This site on prefoldin subunit 4 from Anaeramoeba posed a problem of mixed chemistry. Hydrophobic side chains on a helix and neighbouring strands lay among glutamates, lysines and an aspartate, so a nanobody had to cover the greasy surface without stranding the charges around it.

Target sequence: MKTAFDKEVDVTFEDQESINEFGKLNLRFHELKTEITNYTNELQNLDDCQTEMILFDEDQPVLVLVSDSFLSLDKQMAEELIETKIQKITKNKDTLSEELNKIEERMDVLKKLLYAKFGKSINLDD

Starting nanobody: QVQLQESGGGLVQAGGSLRLSCAASGSIDDILGMGWYRQAPGKQREFVAISISRVTRYAGSVKGRFTISRDNAKNTVYLQMNSLEPEDTAVYYCNVIALDSAYWGQGTQVTVSA

Backbone model:
Amino acid sequence: MKTAFDKEVDVTFEDQESINEFGKLNLRFHELKTEITNYTNELQNLDDCQTEMILFDEDQPVLVLVSDSFLSLDKQMAEELIETKIQKITKNKDTLSEELNKIEERMDVLKKLLYAKFGKSINLDD
Amino acid sequence: QVQLQESGGGLVQAGGSLRLSCAASGSIDDILGMGWYRQAPGKQREFVAISISRVTRYAGSVKGRFTISRDNAKNTVYLQMNSLEPEDTAVYYCNVIALDSAYWGQGTQVTVSA
């Protein structure tokens, strides 16, 4: 994001606070986009794992890597773990998507206010 | 981060009972499952019991004698150990499976005398 003032526009303390808020929201917006993308990719990986598990025999032990630890689980417990992870990641992703929507709404409000006052004197490029 | 505090170990005579507990603190929303493993001297750590969601599993050697349970309001897992045998003597470790990692307790000693 770039914020620039050309000339002859008086910037109040409240204007500076709005510009600062927009900058903080923009940083959080990009952080959220990255986290949501990471969750989306992990959900796809877990979905692929579920599909691969269909081919396993019921008595086949499964080594599950959690961070840097391996756990040996039977197929049923591995499937339960994967389904539980999917549910938790989906919930976390939905929470972040709600925050993202609120941030977008606030950024749009700030963008409209700042452009209305400053016009081409300010640049709030994404 | 999840931090684990185990308790309930001790010395008991064969045929007796003990109840282990393990309280997890930290991010509650990330706990997927809780369980128990044990390690006897000179042996590898072995699975005892695990609870994931509403499903439980037990090692064959403890099935029918041990019961795992959870109190989700307290983020605490319990292991009720009945009909204890000298072969159950080990350090018992709490295990917590979180969304992004697995955590282990420090262990609590269970000693079953003949």

All structures and binding outcomes here were computed, and none was measured. Numbering runs sequentially along each chain rather than by an antibody scheme, and swaps always refer to the nanobody.

At the start, CDR1 and CDR2 lay against the target helix spanning Q76 to N92, while CDR3 bridged that helix and the strand residues V66 and L71. A script made each candidate from the current lead, initially the starting nanobody, and each was judged against that lead.

## Candidate 1

I97R+A102M was predicted to be damaging. Both CDR3 residues had rested on target V66, with I97 also reaching L71, and the variant could not be placed reliably. Arginine's charge probably suited this nonpolar strand surface poorly, though the larger methionine may have contributed.

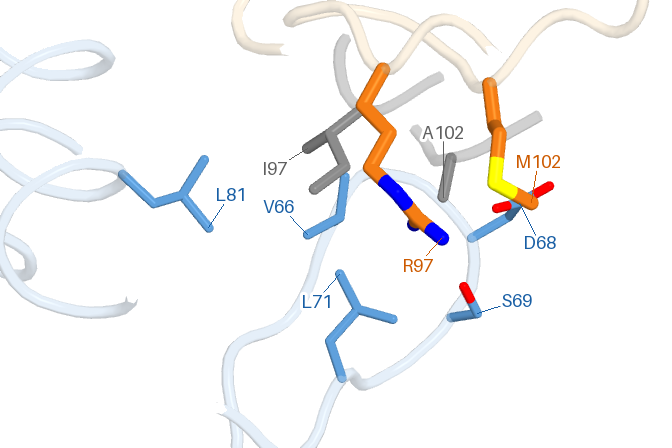
I97R+A102M near target V66, L71 and L81, with old side chains in gray, new ones in orange and target residues in blue. Each close-up shows one of several predicted models, with close polar atoms joined by dashes; the text counts only contacts that most of the models share.

## Candidate 2

L32I+L99S was a far poorer predicted binder. In CDR1, L32 had nestled among target L81, T84, K85 and K88, while L99 in CDR3 had covered K85 and I89. No dependable pose remained. Isoleucine branches closer to the backbone than leucine, and serine offers little nonpolar surface, so either could have spoiled the fit to the helix.

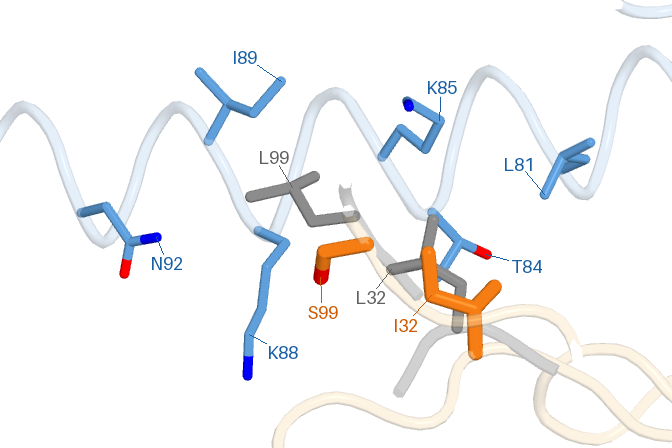
L32I+L99S beside target L81, K85, K88 and I89.

## Candidate 3

D29E+N95D was predicted to be tolerated, and the lead stayed. Position 29 in CDR1 kept its hydrogen bond to target K88, which used the backbone and so needed no particular side chain. Position 95 in CDR3 only grazed target L71 before and after.

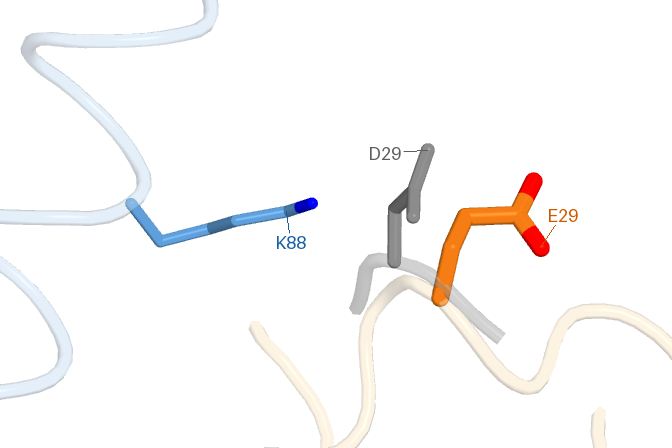
D29E beside target K88.

## Candidate 4

D29P+I31L left predicted binding about the same and was not kept. The backbone bond from position 29 to target K88 vanished, as did I31's faint contact with that lysine. These CDR1 contacts therefore seemed dispensable.

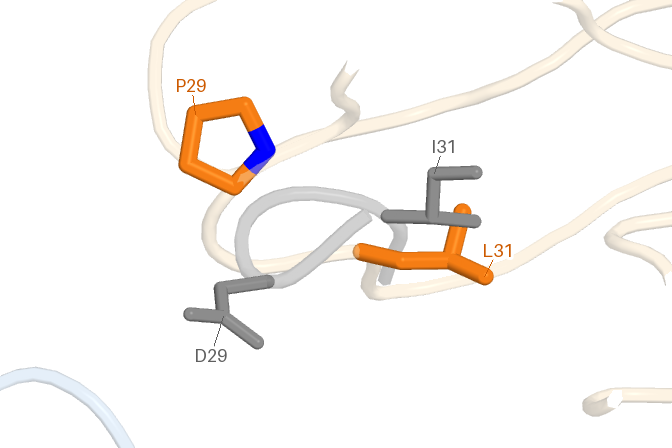
D29P+I31L, with the old binder laid onto the new pose and no target residue near enough to draw.

## Candidate 5

L32Q+I52H was predicted to bind much more weakly. I52 in CDR2 had lain against target M77, E80 and L81, sharing that leucine with the nanobody's L32. With both positions made polar, the model found no convincing arrangement, plausibly because hydrophobic cover around target L81 was lost from two sides.

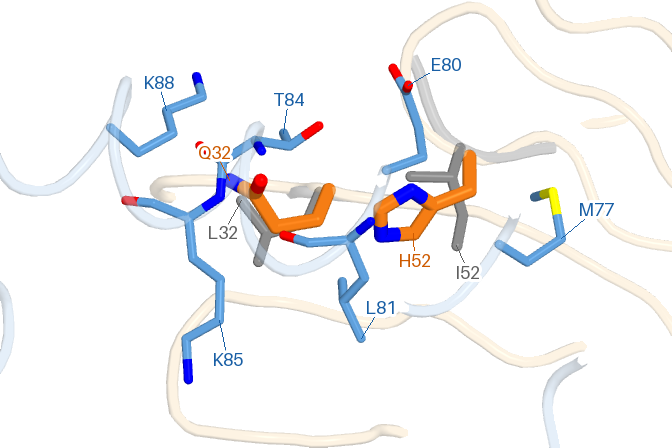
L32Q+I52H laid onto the earlier design's pose, near target M77, L81, K85 and K88.

## Candidate 6

L32Y+I97V was predicted to be very harmful, and its placement was uncertain. Tyrosine may have been too bulky for leucine's seat between target L81 and K88, while valine shortened the side chain that had reached target V66 and L71. The two effects could not be separated.

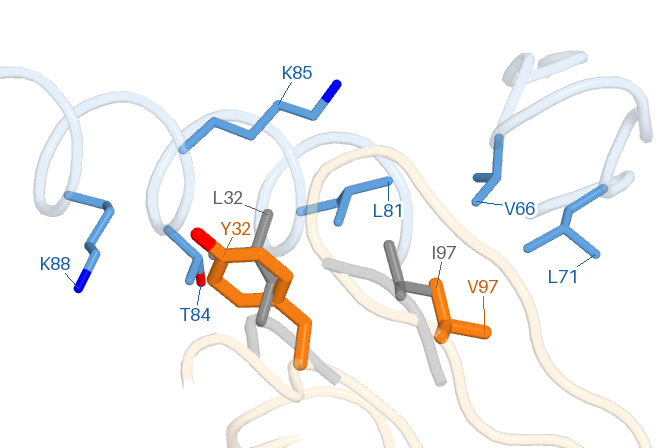
L32Y+I97V near target V66, L71, L81 and K88.

## Candidate 7

D29E+V55I was predicted to be harmless, and the lead was unchanged. Isoleucine at 55 in CDR2 met target M77 and E80 just as valine had. E29 made no lasting contact this time, again suggesting that the bond to target K88 mattered little.

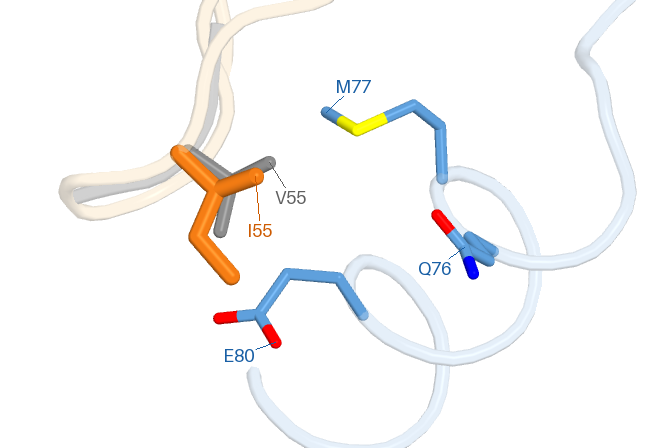
V55I beside target Q76, M77 and E80.

## Candidate 8

S53G+R57K was predicted to be advantageous and became the current lead. Glycine gave up serine's hydrogen bond to target E80, but the neighbouring R54 gained one through its backbone, and V55 gained contact with target Q76. K57 preserved arginine's salt bridge to target D74 and hydrogen bond to Q76. Glycine's flexibility may have let CDR2 settle differently, although neither swap was tested alone.

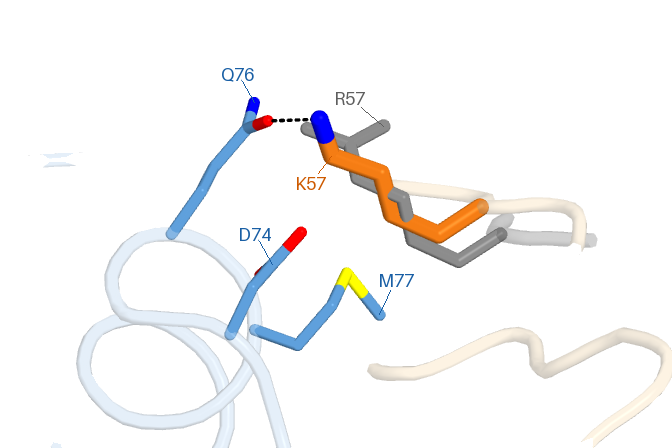
R57K beside target D74, Q76 and M77.

## Candidate 9

I52F+I97V was far inferior by the score. The isoleucines had covered target M77, E80 and L81 on the helix and L71 on the strand, and no trustworthy pose survived their replacement. Both new residues were hydrophobic, which suggested that shape mattered as well as greasiness.

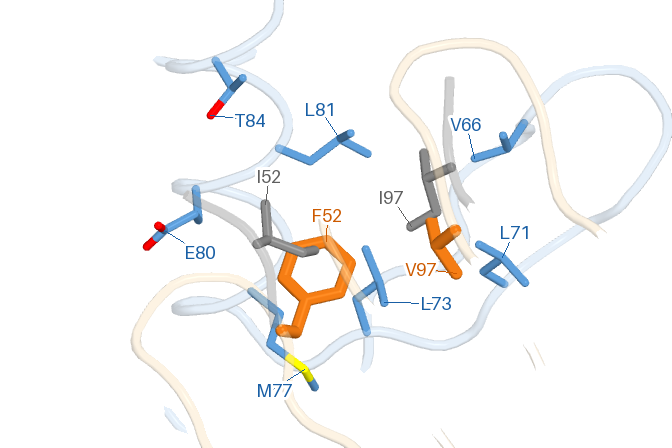
I52F+I97V near target L71, M77, E80 and L81.

## Candidate 10

D100L+S101V was a poorer predicted binder. At the CDR3 tip, L100 skimmed target V66 and S67 as aspartate had, V101 settled against S67, and L99 gained a backbone hydrogen bond to target K85. These contacts did not explain the decline, though leaving a leucine largely exposed may have carried a cost.

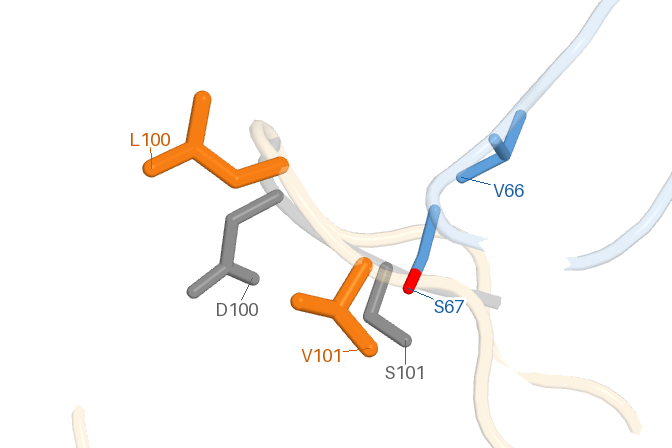
D100L+S101V beside target V66 and S67.

## Candidate 11

I50V+G53S was predicted to bind more weakly. V50 in CDR2 made fuller contact with target M77, and serine recovered its hydrogen bond to E80. However, R54's backbone bond to target E80 and V55's contact with Q76 disappeared. Both had arrived with G53, supporting the idea that glycine allowed a better loop arrangement, though I50V clouded the comparison.

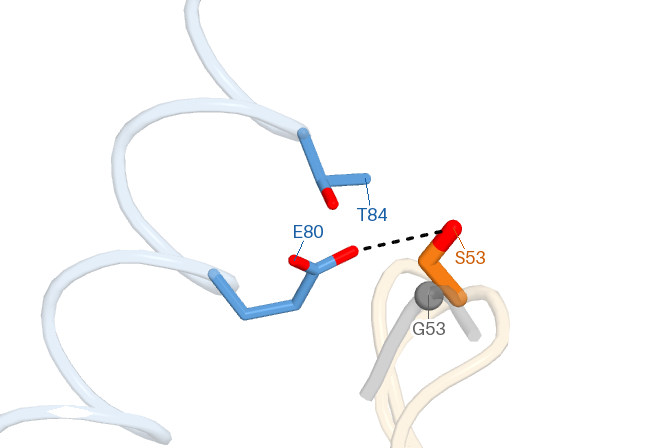
G53S beside target E80 and T84.

## Candidate 12

I52F+A102G was predicted to be harmful. The pose shifted, with F52 reaching target L73 but leaving E80, and G102 losing V66. The nanobody's Y37 now met target S69, and its F47 and I50 met L71. Meanwhile L32 left target L81, V55 left Q76, and K57's salt bridge to D74 broke. The larger ring may have forced this unfavorable trade, perhaps aided by the loss of alanine's methyl group.

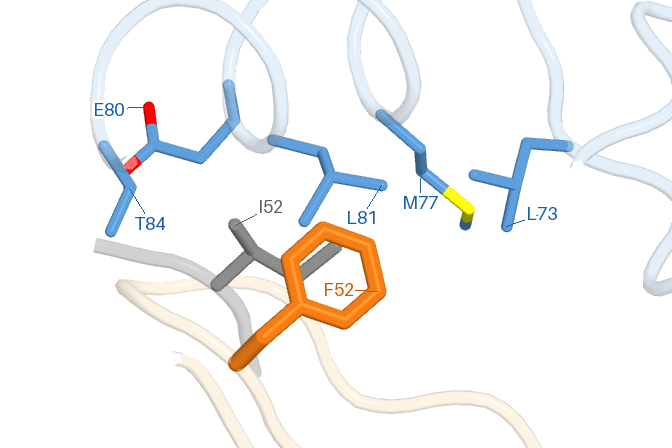
I52F near target L73, M77, E80 and L81.

## Candidate 13

With L32D+I52F, predicted binding was far weaker and no credible pose emerged. Aspartate might have paired with target K85 or K88, but the leucine it replaced had probably used their hydrocarbon stems, along with L81. The phenylalanine, already seen in poorer variants, could share the blame.

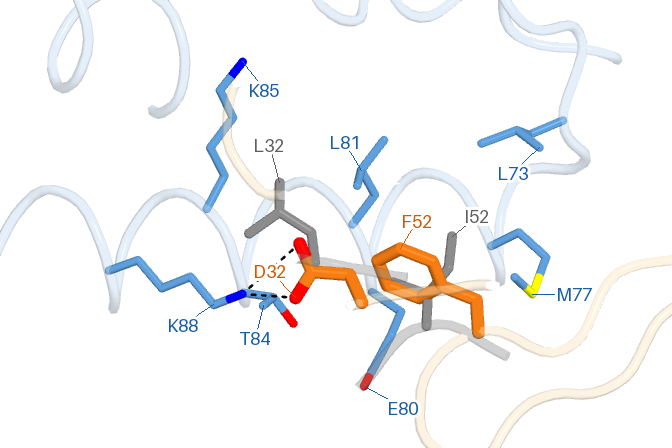
L32D+I52F near target M77, L81, K85 and K88.

## Candidate 14

V55L+A102L was predicted to bind more tightly and took over as the current lead. L55 kept valine's contacts with target Q76, M77 and E80, L102 stayed on V66, and the nanobody's I52 extended to target L73. The longer side chains probably covered much the same surfaces more fully, though their separate shares were unknown.

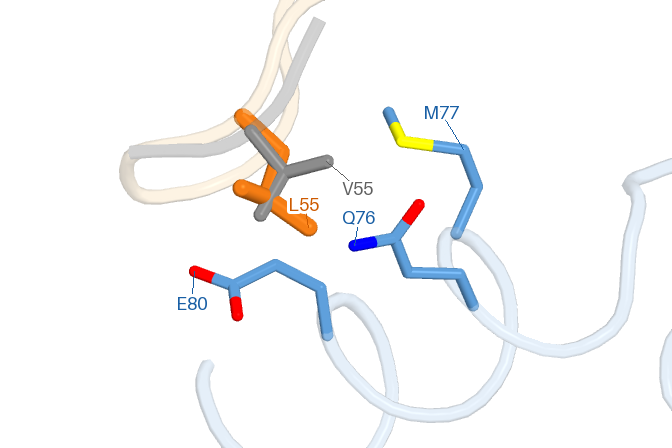
V55L beside target Q76, M77 and E80.

## Candidate 15

D30G+I52S was predicted to be damaging. Position 30 in CDR1 had only brushed target K88 and N92, making I52S the likelier cause. Serine retained target L81 but lost L73, M77 and E80, and the nanobody's L32 slipped off L81. New contacts from I50 to target M77 and from K57 to Q76 apparently did not compensate.

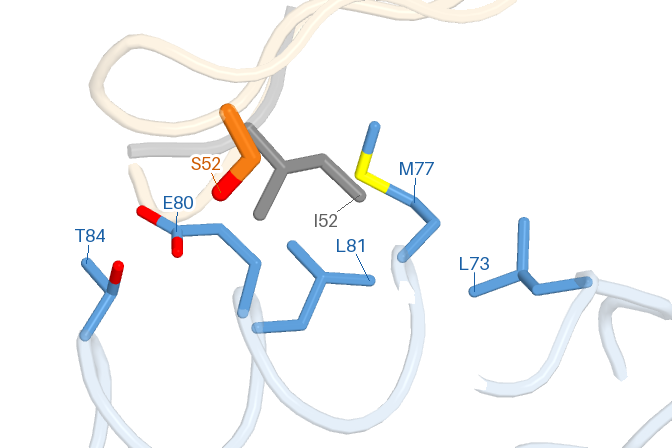
I52S near target L73, M77, E80 and L81.

## Candidate 16

L55G+L102F made a poorer predicted binder. Glycine left target Q76 and scarcely reached M77 and E80, probably uncovering that end of the helix. F102 spanned target V66 and L71, but I52 lost target L73 and L99 lost I89, so the ring's wider reach came with losses elsewhere.

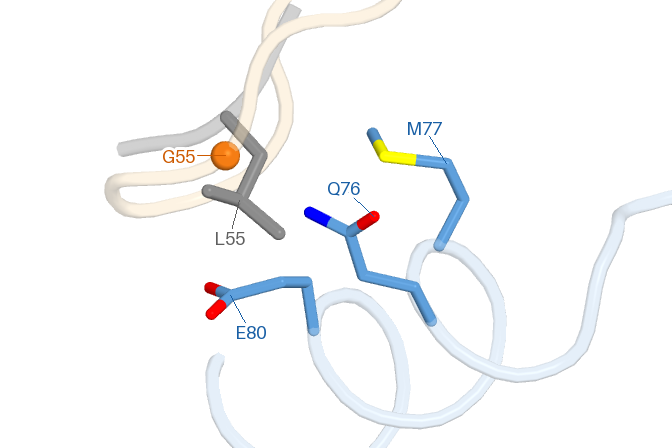
L55G beside target Q76, M77 and E80.

## Candidate 17

D100Y+S101G was predicted to be helpful and was carried forward as the current lead. Aspartate had made only glancing contacts with target V66, S67 and K85, whereas tyrosine lay against E42 on another target helix and hydrogen-bonded to it. A long side chain with a donor group suited that glutamate, which might also explain why leucine had not helped. G101 stayed marginal to the interface but may have eased the turn, and L102 gained target S69.

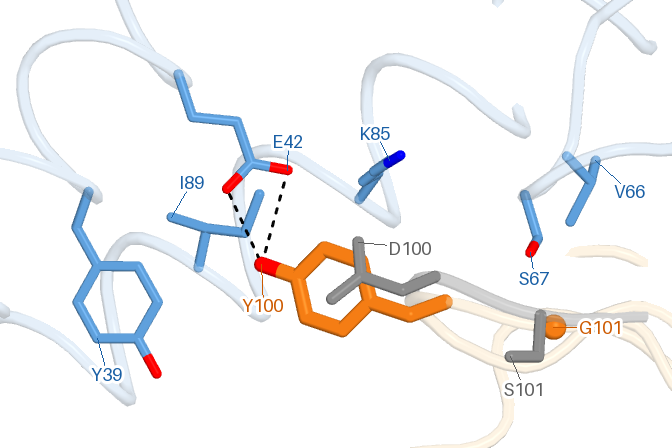
D100Y+S101G near target Y39, E42, V66 and S67.

## Candidate 18

L32A+L102F was inferior by the score. Alanine lost target K85 and barely reached L81, T84 and K88, while F102 kept V66 and L71 but lost S69. Target K88 gained a backbone bond from I31 and contact with L99, which seemingly could not replace the leucines' fit.

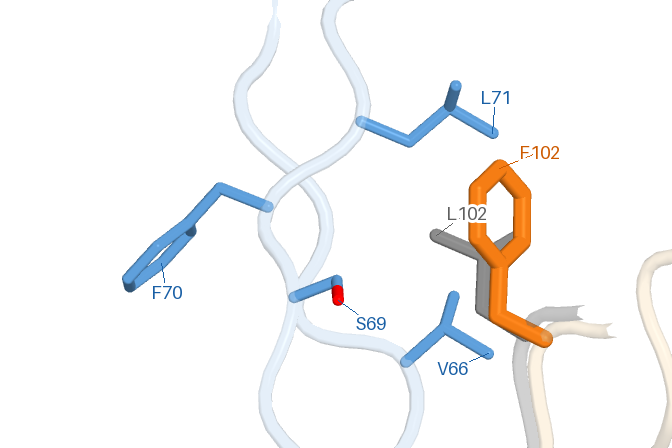
L102F beside target V66, S69, F70 and L71.

## Candidate 19

Y100D+L102A was predicted to bind more weakly. Aspartate traded the link to target E42 for a backbone bond to S67, and alanine held only L71, losing V66 and S69. The nanobody's F47 and I50 gained target M77, and K57 left M77 while bonding to Q76, but I52 lost target L73. The decline was consistent with the larger CDR3 side chains having helped, without showing which mattered more.

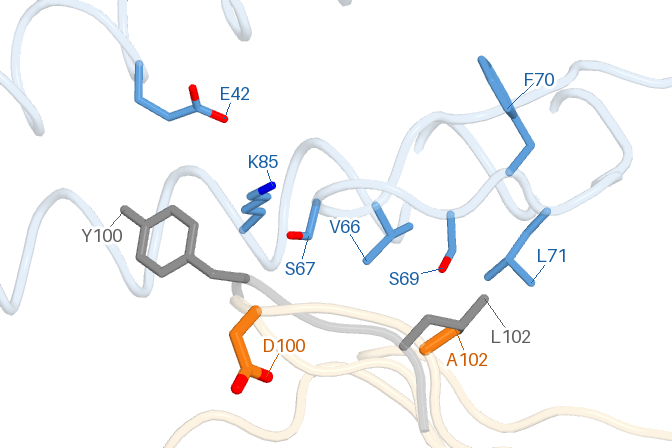
Y100D+L102A near target E42, V66, S69 and L71.

## The final design

Candidate 17 was the best overall, carrying S53G+V55L+R57K+D100Y+S101G+A102L. It was a far better predicted binder than the start, with moderate confidence in its modelled interface.

Final nanobody: QVQLQESGGGLVQAGGSLRLSCAASGSIDDILGMGWYRQAPGKQREFVAISIGRLTKYAGSVKGRFTISRDNAKNTVYLQMNSLEPEDTAVYYCNVIALYGLYWGQGTQVTVSA

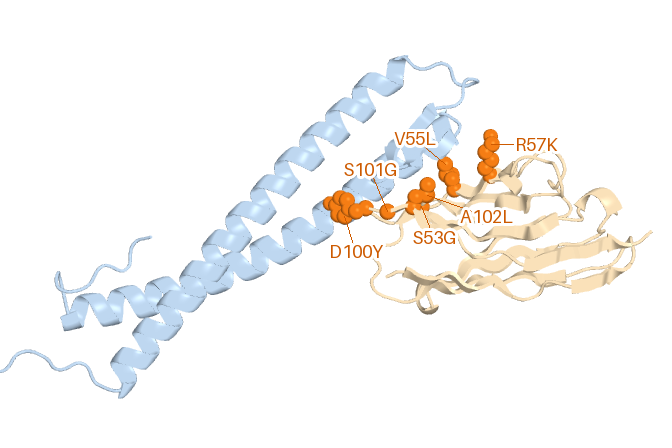
The final complex, with the target in pale blue, the binder in pale orange and side chains that differ from the start as orange spheres.

## What the target wanted

The predictions favored well-fitted aliphatic side chains at the centre. The nanobody's L32, I52 and I97 converged on target L81, with L32 also covering the K85 and K88 region, I52 reaching L73 and M77, and I97 reaching V66 and L71. L99 covered target K85 and I89. Every candidate that altered one of these four positions fared worse, although swaps always came in pairs. Leucines at 55 and 102 were favored for extending the cover over target M77 and the strands.

Around the rim, the predictions favored lysine at 57 for target D74, tyrosine at 100 for E42, and glycines at 53 and 101, the former accompanying R54's backbone bond to E80. Position 29 was permissive. They argued against charged, polar or shortened side chains in the centre, aromatic rings at 32, 52 or 102, and shrinking 55 or 102.